# Side-chain substitutions in a minibinder for a bacterial general stress protein

The starting design is a 69-residue helical minibinder that rests its second and third helices against a bacterial general stress protein.

Target sequence: MTQLRKLQSISDFDQFVSEHPTFVICKHSTTCPISSAGFSAYTKYADETAVPTAYLLIQEARTLSNHIAEHYNVRHESPQVLYIQDGRAVWTTSHYDITSDALHTHVG

Starting design: NEAEAIELMREIRALEPDEEERETFRRILREYREALERGDPEDFEDAVQNLRAFLKRMRRRMAARAAAQ

Binder helix 2 meets the target's stretch from Thr31 to Ile34, which includes the nonpolar Pro33 and Ile34. Helix 3 covers more ground. Its acidic early turns face the target's Arg62, its middle lies along the loop from His76 to Ser78, and its later turns reach the loop from His95 to Asp97.

All structures here are computer models, and every effect on binding is predicted by scoring them, not measured. Each variant makes one substitution in the current lead, the best design up to that point.

## 1. Asn50 to His

Binder Asn50, in helix 3, lies against the target's Ile34. With His here, the variant is superior by the score and becomes the current lead.

His50 contacts target Cys32 and hydrogen bonds to both the backbone and side chain of Ser78, while binder Gln49 gains a hydrogen bond to target His95. The imidazole ring probably reaches polar partners that the shorter amide cannot.

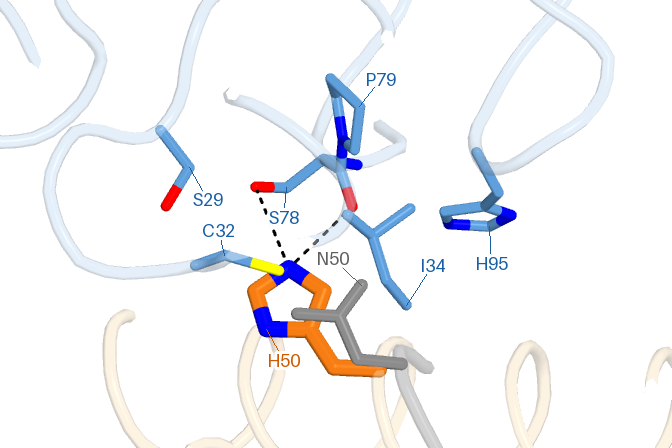
Asn50 to His, with the old side chain in gray, the new one in orange and target residues, including Cys32, Ile34 and Ser78, in blue. These views use one predicted model apiece and draw its polar contacts as dashes; the discussion ignores those that don't recur across predictions.

## 2. Gln49 to Arg

The neighboring Gln49 hydrogen bonds to target His95 and to the backbone of His76 and Ser78. The Arg variant is far inferior by the score and is set aside.

The model cannot place this binder reliably, so there are no new contacts to interpret. An amide both donates and accepts hydrogen bonds, and the longer Arg, which only donates, may be unable to replace it.

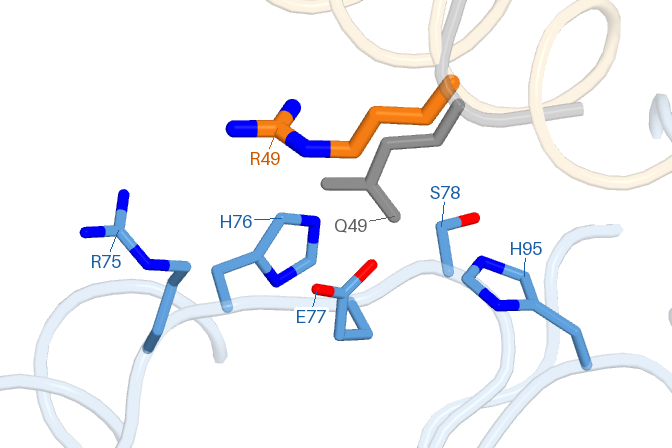
Gln49 to Arg, near target His76, Ser78 and His95.

## 3. Asp46 to Ser

One turn earlier in helix 3, Asp46 forms a salt bridge with target Arg62, hydrogen bonds to His76 and touches Ser78. By the score, Ser is far inferior, and Asp stays.

No dependable arrangement of the complex emerges. A short, neutral hydroxyl presumably cannot link the target's helix and loop as the carboxylate does.

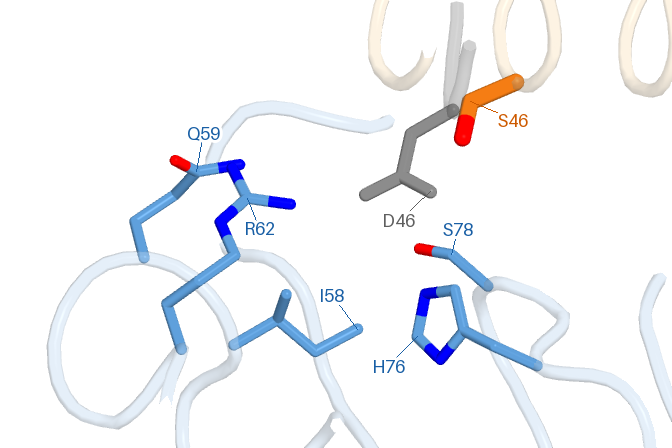
Asp46 to Ser, with target Arg62, His76 and Ser78.

## 4. Glu31 to Met

The binder's Glu31, in helix 2, hydrogen bonds to the target's Thr31 and rests against both Thr31 and Cys32. Met proves far inferior to the current lead by the score.

The modelled placement is too uncertain to read. Met is similar in length but lacks the carboxylate, which suggests that the polar end matters here.

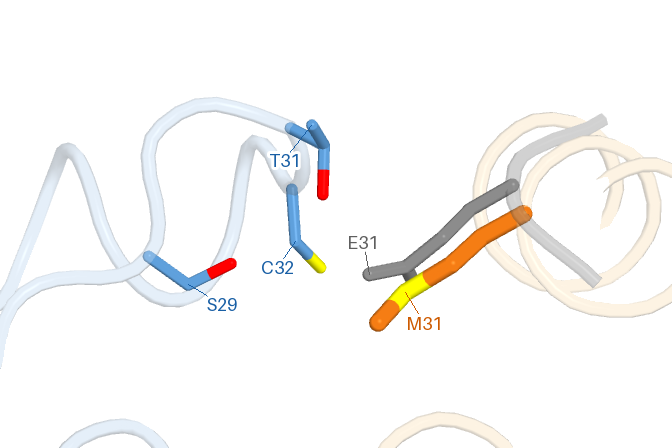
Binder Glu31 to Met, beside target Ser29, Thr31 and Cys32.

## 5. Ala53 to Tyr

The methyl group of Ala53, in helix 3, touches target His95. The Tyr variant is inferior by the score, so Ala remains.

Tyr53 still meets His95, and binder Gln49 now leans on that residue too. The large ring finds no new partner, however, and may be awkward where the helix runs close to the target.

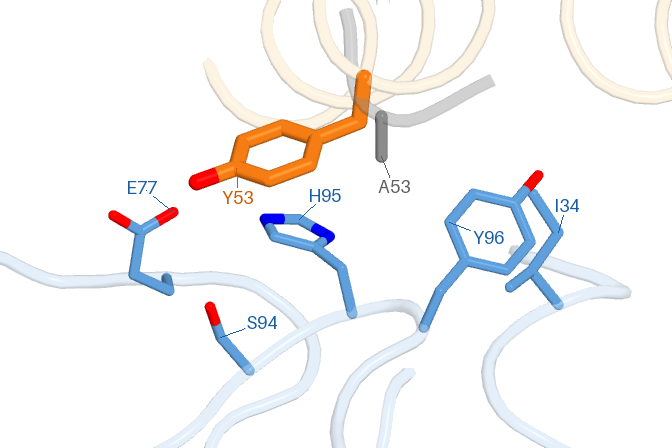
Ala53 to Tyr, near target Ile34, His95 and Tyr96.

## 6. Gln49 to Asn

This substitution shortens the binder amide that bonds to target His95 and the backbone of His76 and Ser78. The result is inferior by the score, and Gln is kept.

Asn49 only grazes target Glu77 and His95, and its hydrogen bonds are gone. Since the functional group is the same, the likely problem is reach.

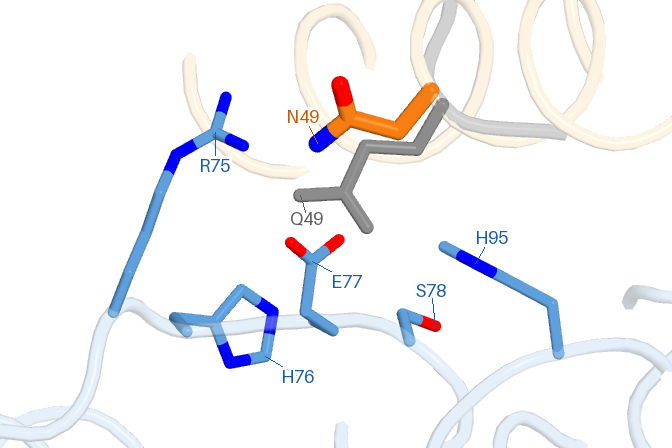
Gln49 to Asn, with target His76, Glu77, Ser78 and His95.

## 7. Ala53 to His

Binder Ala53, in contact with target His95, now gives way to a polar ring. The score rates this variant inferior, and it is dropped.

His53 touches and hydrogen bonds to target His95, and binder Gln49 also settles against His95, but binder His50 loses its bond to the side chain of target Ser78. As with Tyr, extra bulk may disturb the local fit more than the added contacts help.

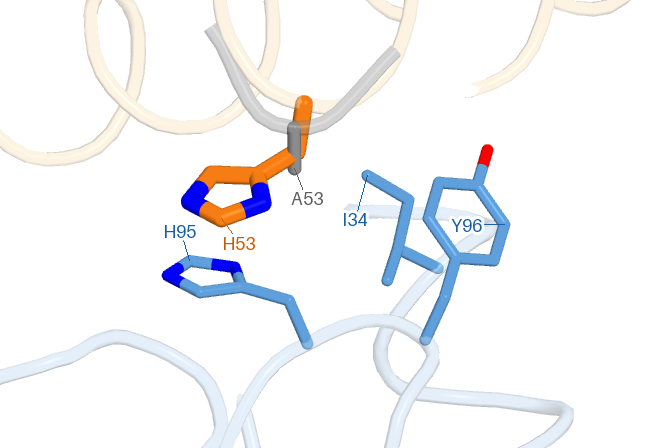
Ala53 to His, beside target Ile34, His95 and Tyr96.

## 8. Arg57 to His

Farther along helix 3, Arg57 lies against target Tyr96. His is superior by the score and joins His50 in the current lead.

His57 has the same partner, so the contacts alone do not explain the gain. A compact aromatic ring may sit against tyrosine while giving up less freedom than a long, flexible Arg.

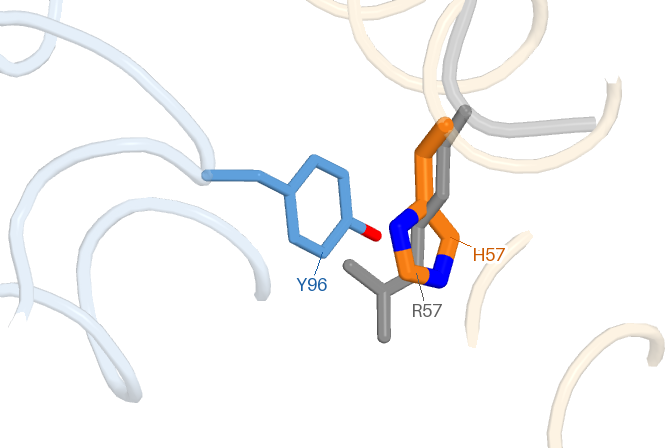
Arg57 to His, next to target Tyr96.

## 9. Ile28 to Leu

Ile28, in helix 2, covers the target's Pro33 and Ile34. Its isomer Leu comes out superior by the score and is carried forward.

Leu28 covers the same patch. Elsewhere, binder Gln49 gains packing with target His95 but loses its bond to the His76 backbone, and binder His50 nestles against target Ser78. Moving the side-chain branch outward may let the whole interface settle a little differently.

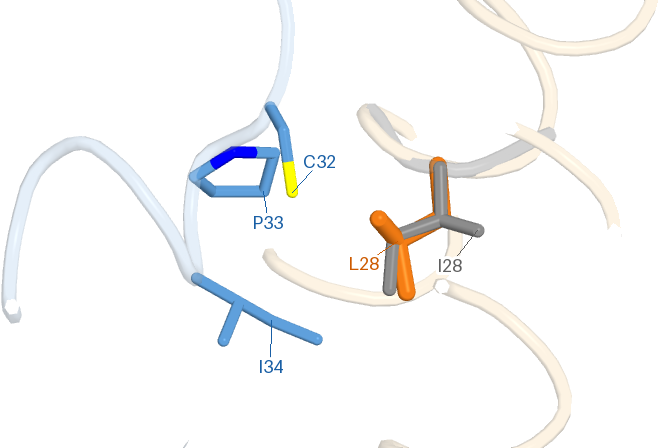
Ile28 to Leu, with target Cys32, Pro33 and Ile34.

## 10. Phe54 to Asp

The ring of Phe54, in helix 3, contacts target Tyr96. With Asp, the design is inferior by the score, and the current lead stands.

Asp54 makes only glancing contact with target Ile34 and Tyr96. A carboxylate beside these largely nonpolar groups probably loses some hydration without finding a charged partner.

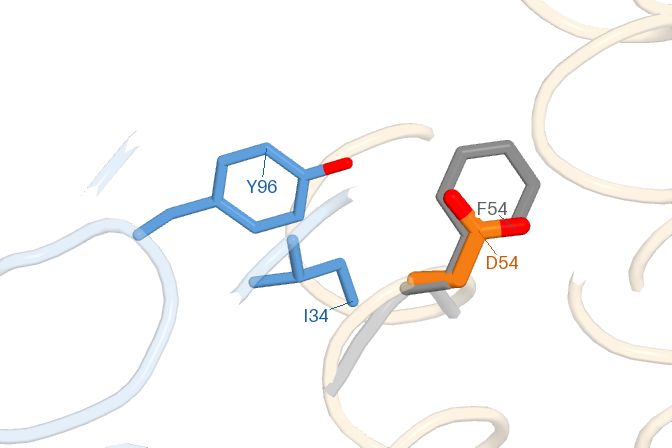
Phe54 to Asp, near target Ile34 and Tyr96.

## 11. Thr24 to Val

Thr24, in helix 2, just brushes target Pro33 and Tyr96. Val leaves the score essentially level and is not adopted.

Replacing the hydroxyl with a methyl gives closer contact with target Pro33. The position seems too peripheral for that to matter much.

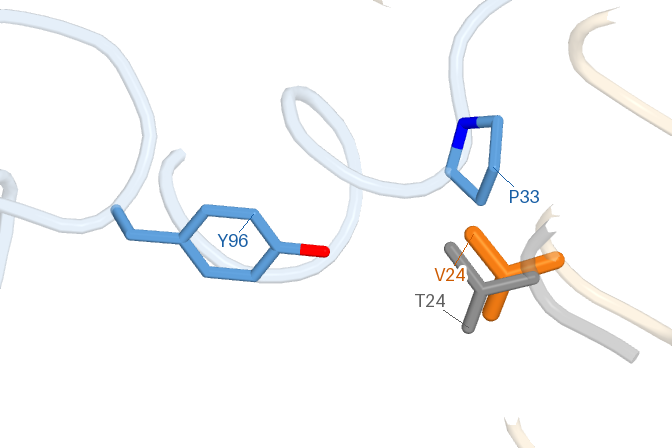
Thr24 to Val, beside target Pro33 and Tyr96.

## 12. Gln49 to Arg

In the current lead, which now has Leu28 and His57, Gln49 touches target Glu77 and His95 and hydrogen bonds to His95 and the Ser78 backbone. Arg is again far inferior by the score.

Arg49 merely skims target His76, Glu77 and His95, without the hydrogen bonds. Together with the Asn result, this suggests that the site needs both the length and the amide of Gln.

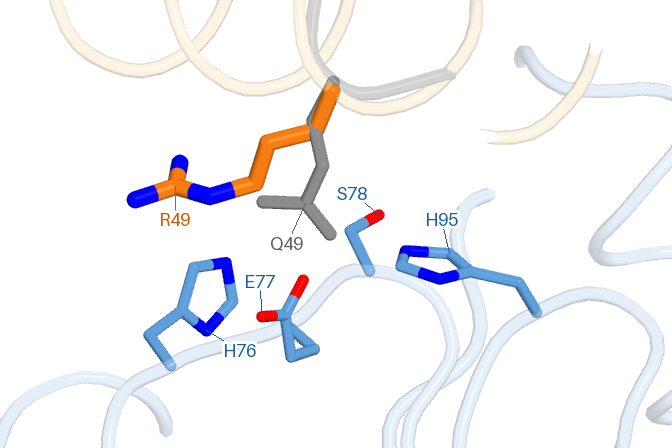
Gln49 to Arg, with target His76, Glu77, Ser78 and His95.

## 13. Leu28 to Ala

Binder Leu28, which sits over target Pro33 and Ile34, is cut back to a methyl group. By the score the variant is inferior, so Leu stays.

Ala28 hardly reaches Pro33, and binder Phe54 loses its contact with target Tyr96. The patch apparently needs enough nonpolar volume to cover it.

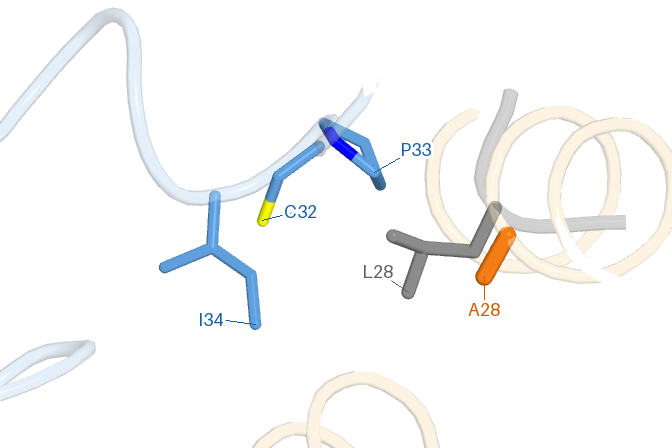
Leu28 to Ala, near target Cys32, Pro33 and Ile34.

## 14. His57 to Val

Binder His57 rests against target Tyr96. Val in its place is far inferior by the score and is not kept.

Val57 still touches Tyr96, but packing is lost between binder Phe54 and Tyr96, and between binder His50 and target Ser78. Val branches close to the backbone and is not a favored helix residue, so it may alter how helix 3 lies.

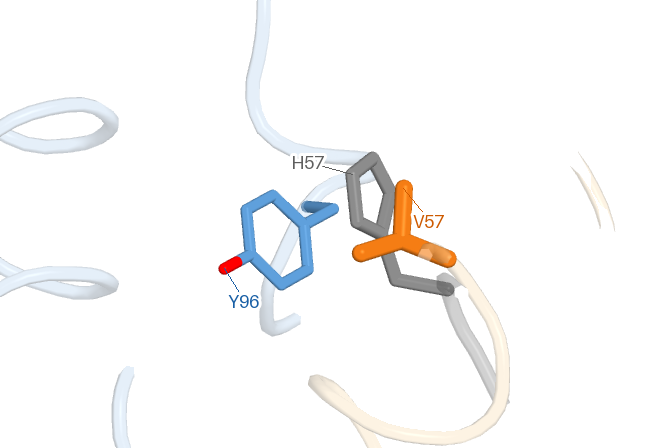
His57 to Val, next to target Tyr96.

## 15. Phe54 to Leu

Binder Phe54, in contact with target Tyr96, is exchanged for a smaller aliphatic residue. The variant is superior by the score and becomes the current lead.

Leu54 only brushes target Ile34 and Tyr96, so added contact cannot account for the gain. Asp touches the same residues just as lightly yet fares worse, which points to nonpolar character as the difference. Leu may also fit more easily than Phe, or better support the helix.

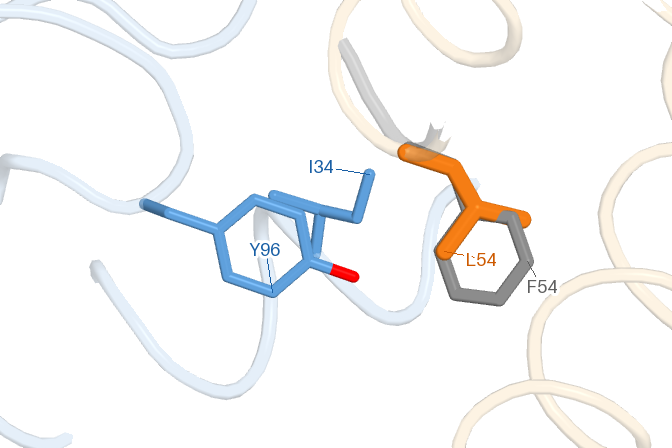
Phe54 to Leu, near target Ile34 and Tyr96.

## 16. His57 to Val

With Leu54 now one turn away, binder His57 still lies against target Tyr96. Val is inferior by the score here too, though by less than before, and His remains.

Val57 keeps the Tyr96 contact, and binder Ala53 gains one. Binder Gln49 regains its bond to the target's His76 backbone but loses packing with His95. The smaller penalty suggests that the cost of Val depends on its neighbor at position 54.

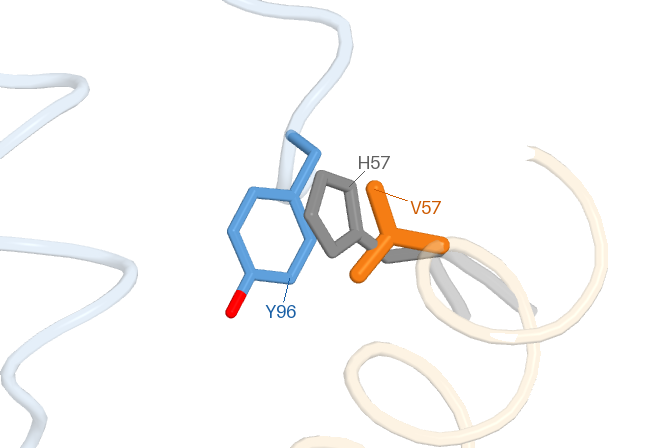
His57 to Val, shown with target Tyr96.

## 17. Asp46 to Asn

Binder Asp46 still pairs with target Arg62, bonds to His76 and touches Ser78. Asn, nearly the same shape but neutral, is far inferior to the current lead by the score.

Asn46 scarcely meets Arg62 or His76. Binder Glu31 lets go of target Thr31, and binder Glu42 loses its bond to target Asn66. A new salt bridge from binder Glu45 to target Arg75 does not compensate. The charge at position 46 seems to help position the whole binder.

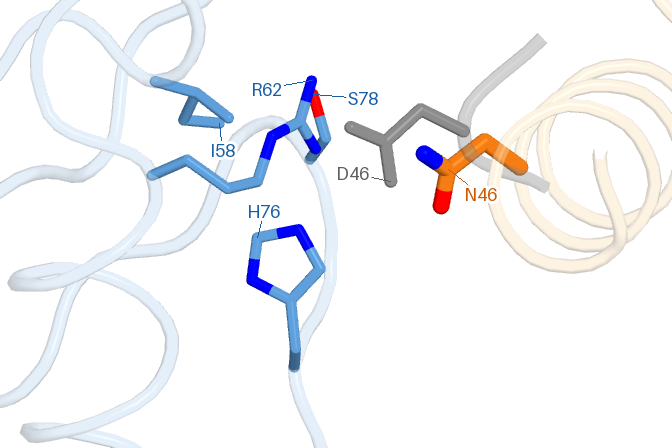
Asp46 to Asn, with target Arg62, His76 and Ser78.

## 18. Glu42 to Trp

Early in helix 3, Glu42 lies against target Arg62 and hydrogen bonds to Asn66. The score places Trp as inferior, and Glu is retained.

Trp42 keeps the Asn66 bond and spreads over target Ile58, Arg62 and His76. Among other shifts, binder Asp40 gains a salt bridge to Arg62, while binder Asp46 loses its own and bonds to target Ser78. Breaking the Asp46 pairing may outweigh the broader contact.

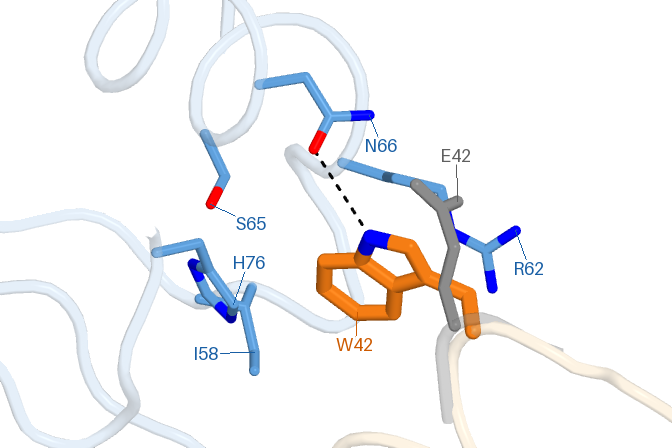
Glu42 to Trp, near target Ile58, Arg62, Asn66 and His76.

## 19. Asp46 to Ser

Ser is now tried in the current lead, where Asp46 engages target Arg62, His76 and Ser78. The variant is far inferior by the score and is set aside.

Ser46 makes no lasting contact with the target, and binder Glu31 again parts from target Thr31. Binder Glu42 trades its packing against target Arg62 for a salt bridge, but an acid at another position apparently cannot stand in for Asp46.

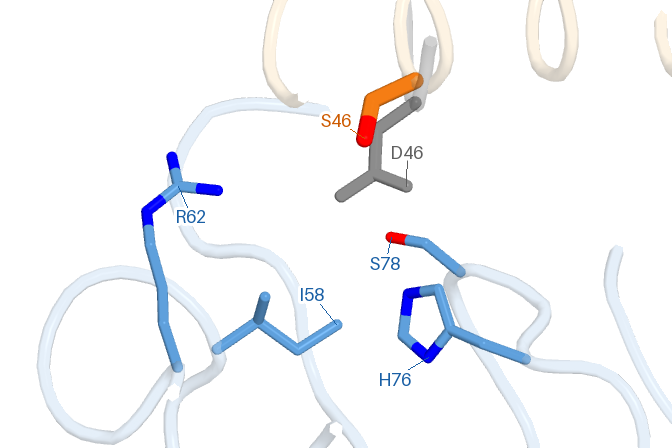
Asp46 to Ser, beside target Ile58, Arg62, His76 and Ser78.

## The best design and what the target wants

The best design of the series carries Ile28 to Leu, Asn50 to His, Phe54 to Leu and Arg57 to His. It is far superior to the starting design by the score, and its interface is predicted with confidence.

Final design: NEAEAIELMREIRALEPDEEERETFRRLLREYREALERGDPEDFEDAVQHLRALLKHMRRRMAARAAAQ

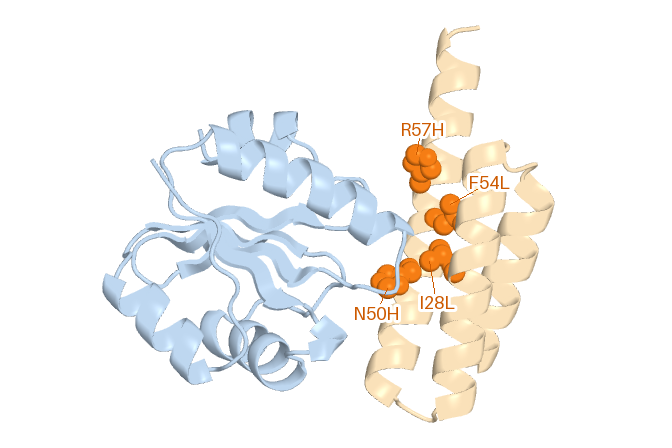
The final complex, with the target in pale blue, the binder in pale orange and the side chains that differ from the start as orange spheres.

The predictions favor a closely fitted polar center on binder helix 3. Position 46 needs the negative charge of Asp, facing target Arg62 and His76. Gln49 supplies an amide long enough to reach target His95 and the Ser78 backbone, and His50 adds a ring that hydrogen bonds to Ser78. On either side, the predictions favor keeping binder Glu31 against target Thr31 and binder Glu42 against target Arg62 and Asn66.

Around this center, the favored binder residues are moderate or small: Leu28 over target Pro33, Ala53 against His95, and Leu54 and His57 near Tyr96. Binder Arg27 also touches target Pro33, and binder Asp43 and Arg60 form salt bridges with target Arg62 and Asp97 respectively, though no variant tests them.

For predicted binding, the changes to avoid in the binder are neutralizing Asp46, replacing Glu31 with a nonpolar chain, lengthening or shortening Gln49, adding rings at 42 or 53, trimming Leu28, and placing an acid at 54 or Val at 57. Extra contacts are a poor guide by themselves, since several variants gain them and still rank lower.